Reshaping a nanobody against an EthD family reductase

A phenylalanine on one of the target's helices is the landmark of this site, which also takes in neighbouring helical surface, loops and strands. The target is an EthD family reductase from Pseudomonadota, and the binder is a 117-residue nanobody. Every structure and change in binding described here is a computed prediction, not an observation.

Target sequence: MAEQAQPADDAEAVVYVIYQGTPADRFDRGYYLERHLPLVMHAWGRHGLERLTAFFPALEAPGTVAVCECRFRDEASIERSFNSPECEAVMADITRYTDLRSIQLRARPLR

Starting nanobody: EVQLVESGGGLVQPGGSLRLSCAASGGTISTYTMGWFRQAPGKEREFVAAIRPSSGRTAYADSVKGRFTISADNSKNTAYLQMNSLKPEDTAVYYCAKLEFPGIQDWGQGTLVTVSS

The two are predicted to dock like this:
Amino acid sequence: MAEQAQPADDAEAVVYVIYQGTPADRFDRGYYLERHLPLVMHAWGRHGLERLTAFFPALEAPGTVAVCECRFRDEASIERSFNSPECEAVMADITRYTDLRSIQLRARPLR
Amino acid sequence: EVQLVESGGGLVQPGGSLRLSCAASGGTISTYTMGWFRQAPGKEREFVAAIRPSSGRTAYADSVKGRFTISADNSKNTAYLQMNSLKPEDTAVYYCAKLEFPGIQDWGQGTLVTVSS
């Protein structure tokens, strides 16, 4: 019989990583999905990162180039991940797919 | 709205040394990671080195390990890249960057390093 425990959903923290630019700016989606995001999960899964989901715009226009939804176990997990020894390796990998700046948006899921 | 200003680039002969500086304003470098990247003509920008000034942790690209040293002076709000044993393939525009989860927050304007006879 599988265990029926449910996690407390009010503890989860969500961060949206938003890359801003134009369709002409370099953003290697293949590298991002197949190399960078797995690297990030490997680096920060031990610190409370639970899931990464990437979204790309349905319409090609200036503005948003890519969005990644990052789900963390709790707010403290965000800080542990960012302050972890693995952070520098994550940051070092970015220019393999883009030079674009990113912004973060902290969000709470609706109930 | 951190401003990053690189300096110290120039022409140097192979085997020479150069120190780059990245002065930050509008923020405190001890609260995030400072990185150096470089872009050679016709190539994509590549990682060189990073430091987290609060802990002193560093990371280096394999191509520069043992030759380059990144450091920070929190009192001057400045990161440094000491480049020794320079080679022609180190010729590039060098950019400093503010790195904060989950990515690049700000770029400097770049400083040109040319390694040539």

Numbering runs sequentially along each chain and follows no antibody scheme. Replacements are always in the binder, and each round is made on, and compared with, the running best.

What does E100->R/P102->I do in CDR3, where E100 rests on target F82 and P102 on target V17? The modelled interface improves, and both replacements enter the running best. R100 keeps the F82 contact and adds a backbone hydrogen bond to target Q104, despite lying near the positive target R106. I102 reaches target W44 and V90 as well as V17. Fuller hydrophobic packing plausibly helps, but neither replacement can take the credit alone.

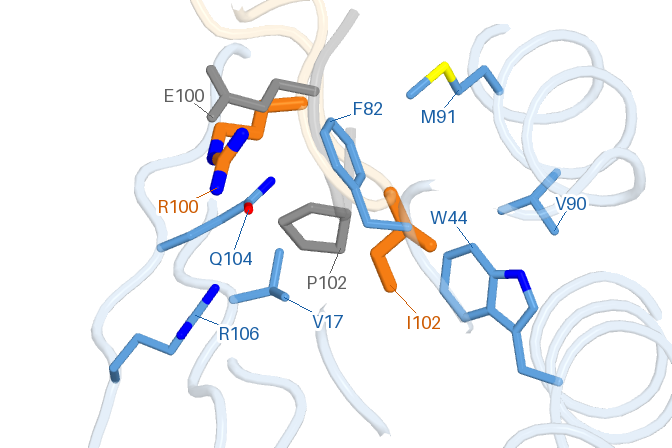
E100->R/P102->I, with old side chains gray, new ones orange and target residues, including V17, W44, F82 and V90, blue. Throughout, dashed lines are the polar contacts of just the one model drawn; the description keeps to bonds found in a majority of the models.

Binder R100 now lies against target F82 and bonds to target Q104, so what follows from R100->G? The result is a poorer predicted binder. Glycine only grazes F82, and although new polar contacts form elsewhere, binder R57 loses its links to target S84 and E88. Position 100 probably needs a side chain to cover the ring.

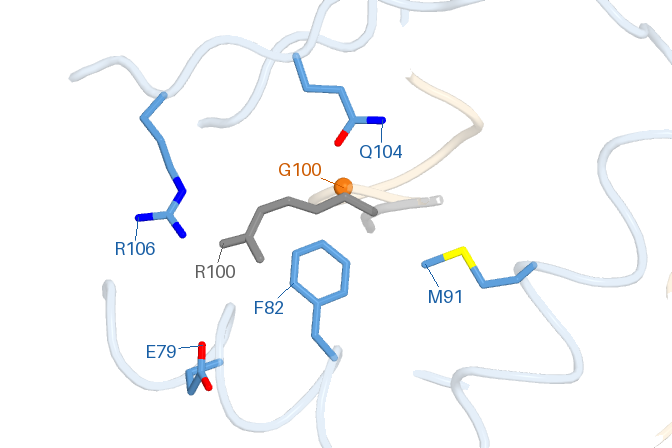
R100->G beside target E79, F82, Q104 and R106.

In CDR2, R57 hydrogen-bonds to the backbone of target N83 and S84, leans on target P85 and forms a salt bridge with target E88. How does R57->H fare? The modelled interface deteriorates. Histidine makes no lasting contact, probably because it lacks arginine's reach and dependable positive charge.

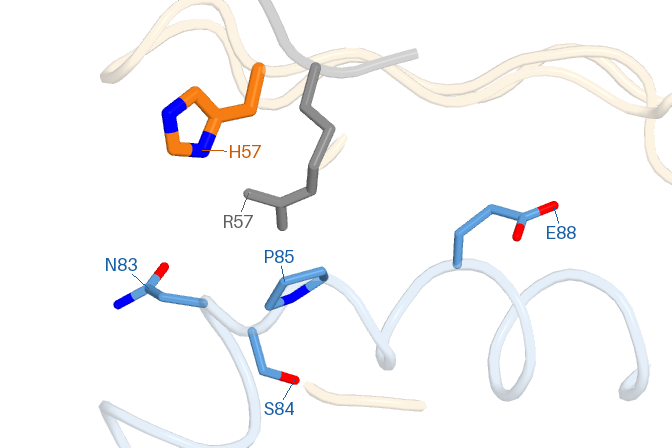
R57->H with target N83, S84, P85 and E88.

Binder I104, in CDR3, sits against target I94 and pairs backbone to backbone with target S102. What happens with I104->W? This is a far poorer predicted binder, with no reliable placement on the target. New contacts cannot be read, though the indole may be too bulky to fit beside the paired backbones.

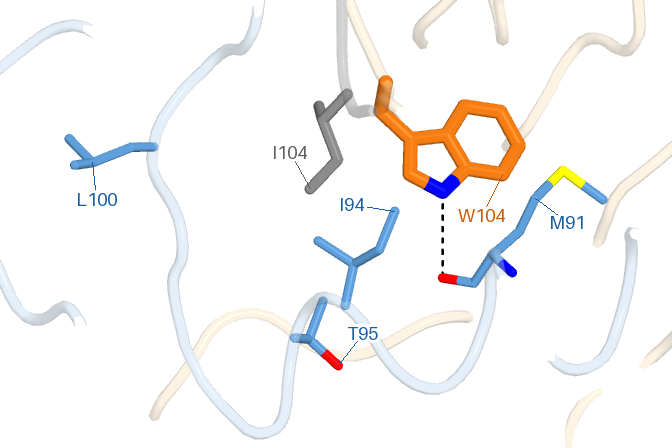
I104->W with target M91, I94, T95 and L100.

What about R57->Y, at the arginine that spans target N83, S84, P85 and E88? The modelled interface deteriorates sharply. Tyrosine keeps only the P85 contact, and binder R52 loses its hydrogen bond to the target F82 backbone. As with histidine, a ring seems unable to supply arginine's polar interactions.

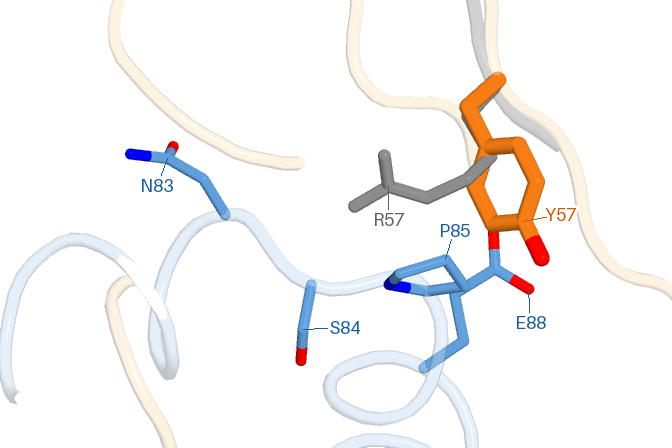
R57->Y near target N83, S84, P85 and E88.

How does R100->K/I104->V compare, given that R100 meets target F82 and Q104, and I104 meets target I94 and S102? It makes a poorer predicted binder. Lysine still touches F82 but lacks the backbone bond to Q104, while valine keeps isoleucine's contacts. The lost bond or valine's smaller volume could be responsible, and this round cannot separate them.

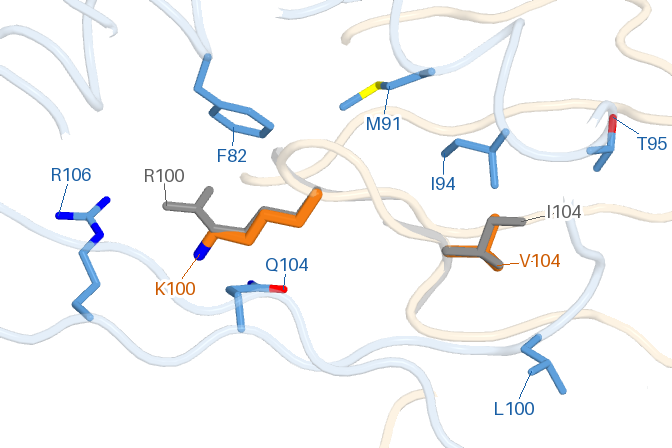
R100->K/I104->V among target F82, I94, T95 and Q104.

What if I104->N puts an amide where isoleucine lies on target I94 and bonds to target S102? The variant is a much poorer predicted binder, and its position on the target is uncertain. Asparagine is close to isoleucine in size, which suggests that hydrophobic character matters here as well as fit.

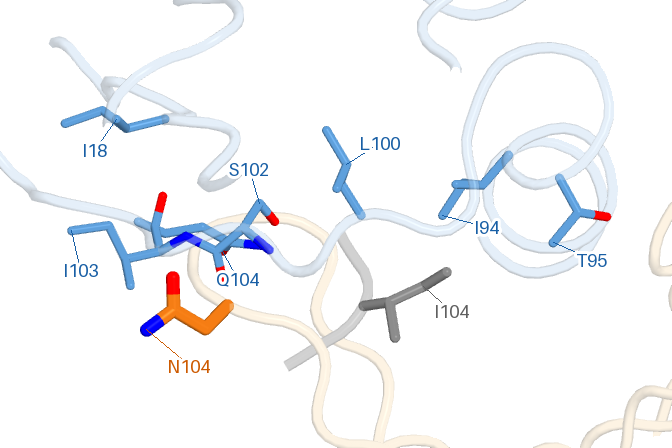
I104->N laid onto the earlier design's pose, with target I94, T95, L100 and S102.

R52 in CDR2 touches target F82, hydrogen-bonds to its backbone and to target N83, and pairs with the charge of target E88. Binder D106 merely brushes target R101. What comes of R52->T/D106->N? The modelled interface deteriorates. T52 has no stable contact, N106 stays peripheral, and binder R57 loses its bond to target S84. Losing R52 is the likelier cause, though it is not isolated here.

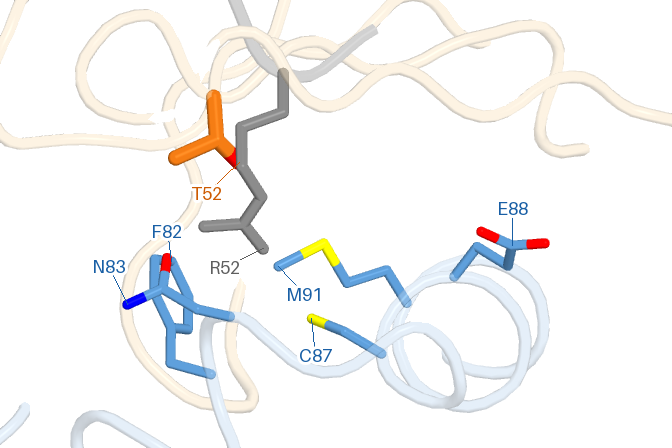
R52->T with target F82, N83, C87 and E88.

Binder A59 in CDR2 rests against target E88, so what does A59->S change? The modelled interface holds about level, and the running best keeps alanine. Serine touches E88 too, and its hydroxyl apparently adds nothing useful.

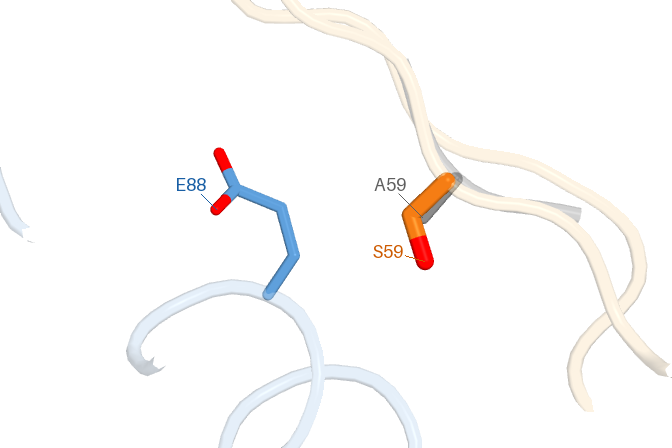
A59->S next to target E88.

In CDR3, L99 contacts target M91, while F101 lies among target V15, W44, F72, F82 and Q104. What is the effect of L99->M/F101->L? Predicted binding is about the same, and neither replacement is kept. M99 stays on M91, and L101 trades F72 for target I78. Binder R100 gains a salt bridge to target E79 and binder I102 gains contacts with target Y19 and C68, but binder R52 loses its bond to the F82 backbone. These shifts may cancel out.

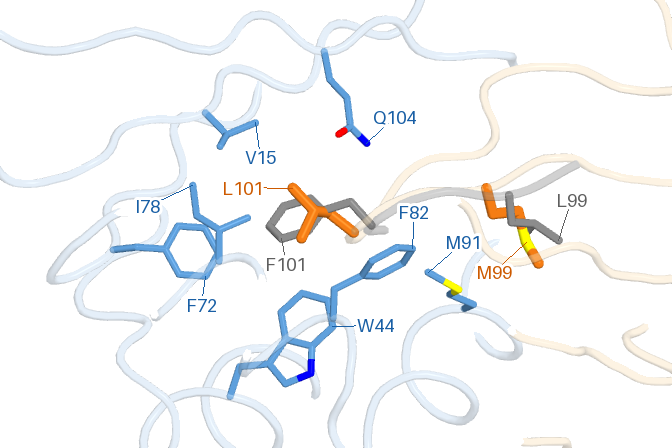
L99->M/F101->L among target V15, W44, F72, I78, F82 and M91.

Where does R52->S/A59->G lead, when both old residues touch target E88 and R52 also engages target F82 and N83? It gives a far poorer predicted binder. S52 loses steady contact, G59 hardly reaches E88, and binder R57 lets go of E88 and target S84. Binder F47 and Y60 pick up contacts with E88, apparently too little to offset the disrupted arginine network.

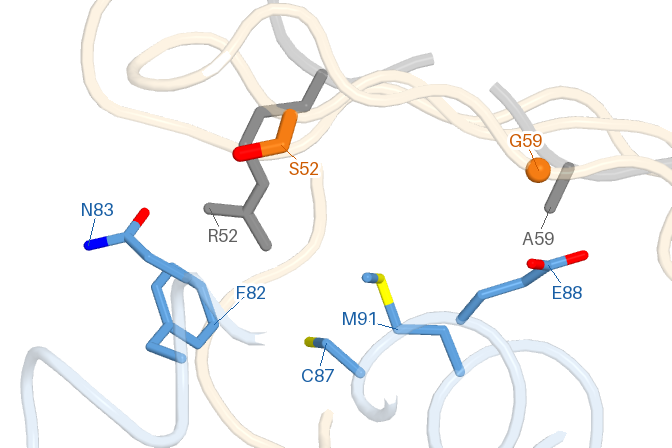
R52->S/A59->G with target F82, N83, C87 and E88.

T33 in CDR1 sits on target M91, and A50 in CDR2 just skims target E88. How does T33->K/A50->Q turn out? The modelled interface deteriorates greatly. K33 meets target F82 instead, and Q50 presses on E88 and bonds to its backbone. Meanwhile binder R57 loses target S84, and binder I102 loses target V90. The longer side chains may displace their neighbours, though either could be at fault.

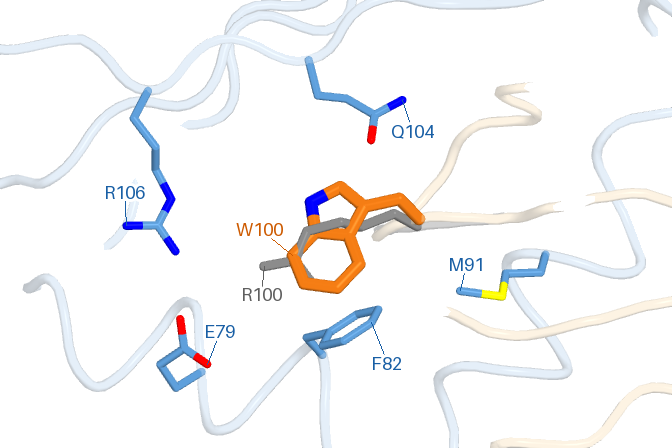
T33->K/A50->Q near target F82, S84, E88 and M91.

What does R100->W do to the position that meets target F82 and Q104, close to target R106? The modelled interface is essentially unchanged, so arginine stays. Tryptophan lies against F82 and Q104, giving up the backbone bond but also the nearness of like charges. Taken with glycine's result, this suggests that covering F82 matters more than carrying a charge.

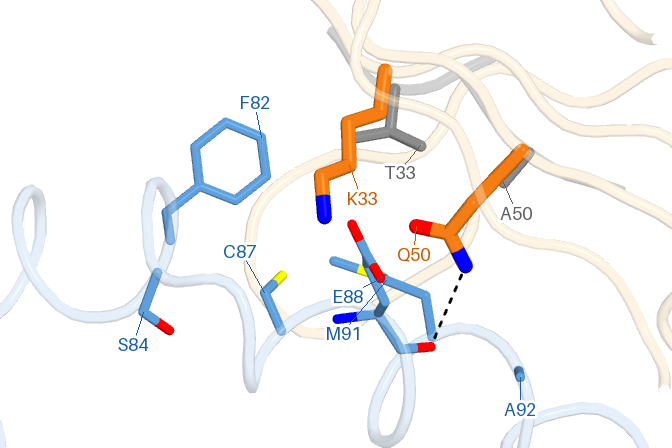
R100->W beside target E79, F82, Q104 and R106.

How does the single replacement R52->Y fare, where arginine engages target F82, N83 and E88? A much poorer predicted binder results. Tyrosine touches only target C87, and binder R57 loses its bond to N83 and its salt bridge to E88. R57 has suffered in every variant lacking R52, so the two arginines may work as a unit.

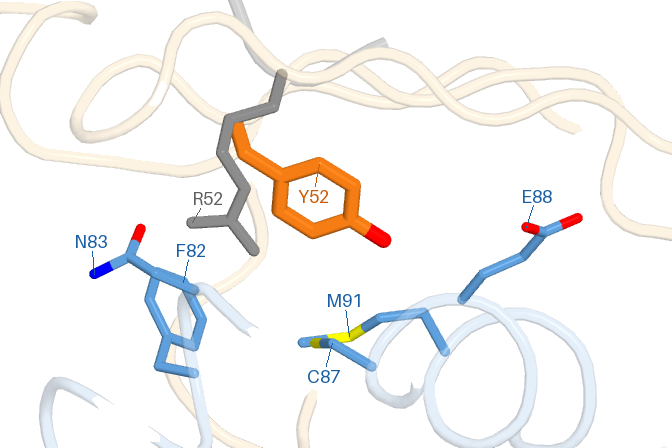
R52->Y with target F82, N83, C87 and E88.

With binder T33 on target M91 and binder I104 against target I94 and S102, what does T33->F/I104->Y bring? The modelled interface deteriorates severely. F33 spreads over target F82, C87, E88 and M91, but binder F101 loses F82 and binder R57 loses target S84. Y104 keeps the backbone pairing without the I94 packing. Crowding at either position could explain the result.

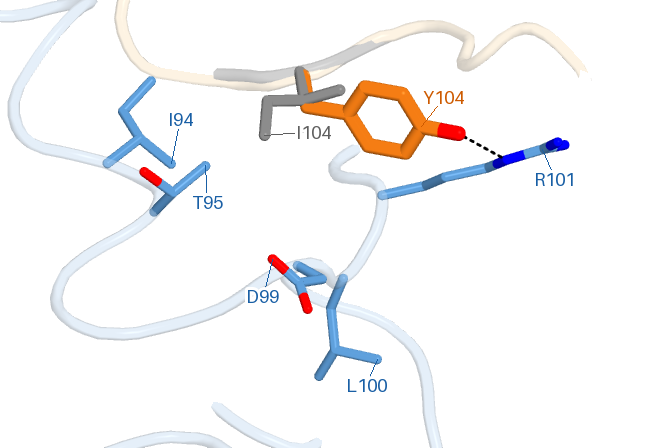
I104->Y with target I94, T95, D99, L100 and R101.

What happens when F101->G removes the ring that contacts target V15, W44, F72, F82 and Q104? The modelled interface improves, and G101 joins the running best. Glycine only lightly touches target W44, F82, C87 and M91, so the contacts do not explain the gain. Its flexible backbone may let CDR3 settle with less strain.

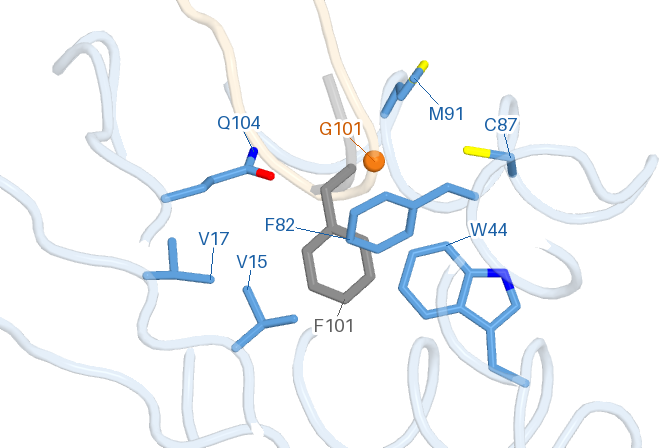
F101->G among target V15, W44, F82, C87 and M91.

Binder G101 now skirts target W44, F82, C87 and M91, so how does G101->Q compare? It is a far poorer predicted binder. Glutamine lies against target F82 and Q104, but it may restrict the loop and pay a price for bringing an amide into largely hydrophobic surroundings.

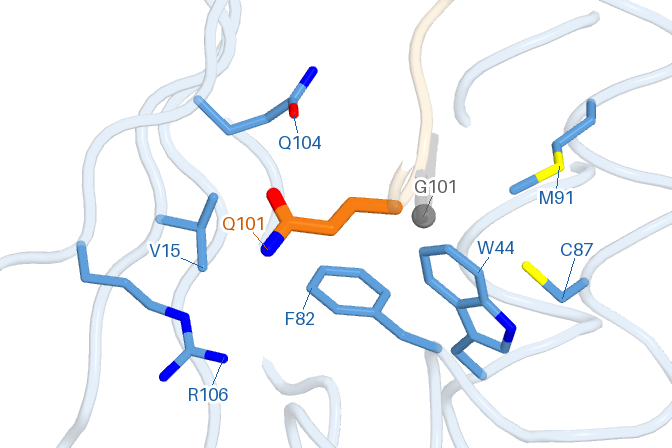
G101->Q near target W44, F82, M91 and Q104.

What does I104->P do where isoleucine meets target I94 and the target S102 backbone? The modelled interface deteriorates steeply. Proline retains both contacts, although binder I102 loses target V90. The contacts hardly account for so large a drop, and proline's rigid ring may distort the loop.

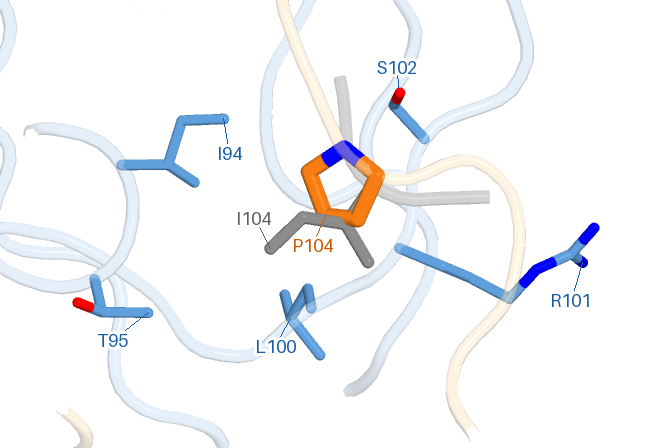
I104->P with target I94, T95, L100 and S102.

The best design overall carries E100->R/F101->G/P102->I. It is a far better predicted binder than the start, and its interface is modelled with confidence.

Final nanobody: EVQLVESGGGLVQPGGSLRLSCAASGGTISTYTMGWFRQAPGKEREFVAAIRPSSGRTAYADSVKGRFTISADNSKNTAYLQMNSLKPEDTAVYYCAKLRGIGIQDWGQGTLVTVSS

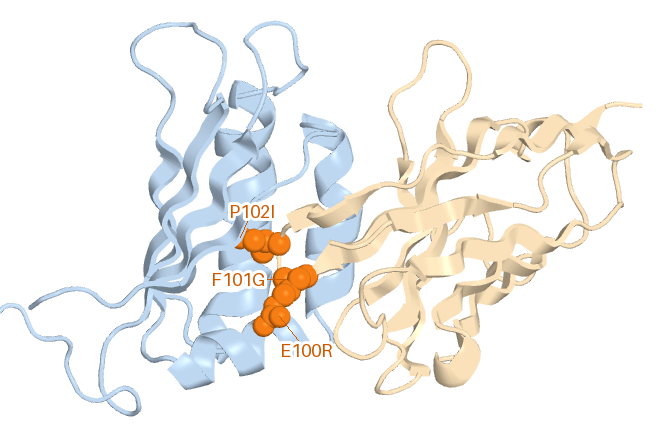
The final complex, with the target pale blue, the binder pale orange and the side chains that differ from the start as orange spheres.

Against this target, the predictions favor a CDR3 with a large side chain at 100 over target F82, glycine at 101, and isoleucine at 102 against target V17, W44 and V90. Tryptophan serves about as well as arginine at 100, though the final design's arginine also forms a salt bridge with target E79. At binder position 104 they favor isoleucine, which rests on target I94 while its backbone pairs with target S102.

In CDR2 they favor arginines at 52 and 57, hydrogen-bonding along target F82 to S84, and accept alanine or serine at 59. Binder T33 and L99 cover target M91, while framework F37, R45 and W107, never varied, gather around target T95. The predictions argue against short or aromatic substitutes for the CDR2 arginines, glycine at 100, glutamine at 101, and bulky, polar or proline residues at 104. Enlarging binder positions 33 or 50 also looks unfavorable, though that evidence comes only from paired replacements.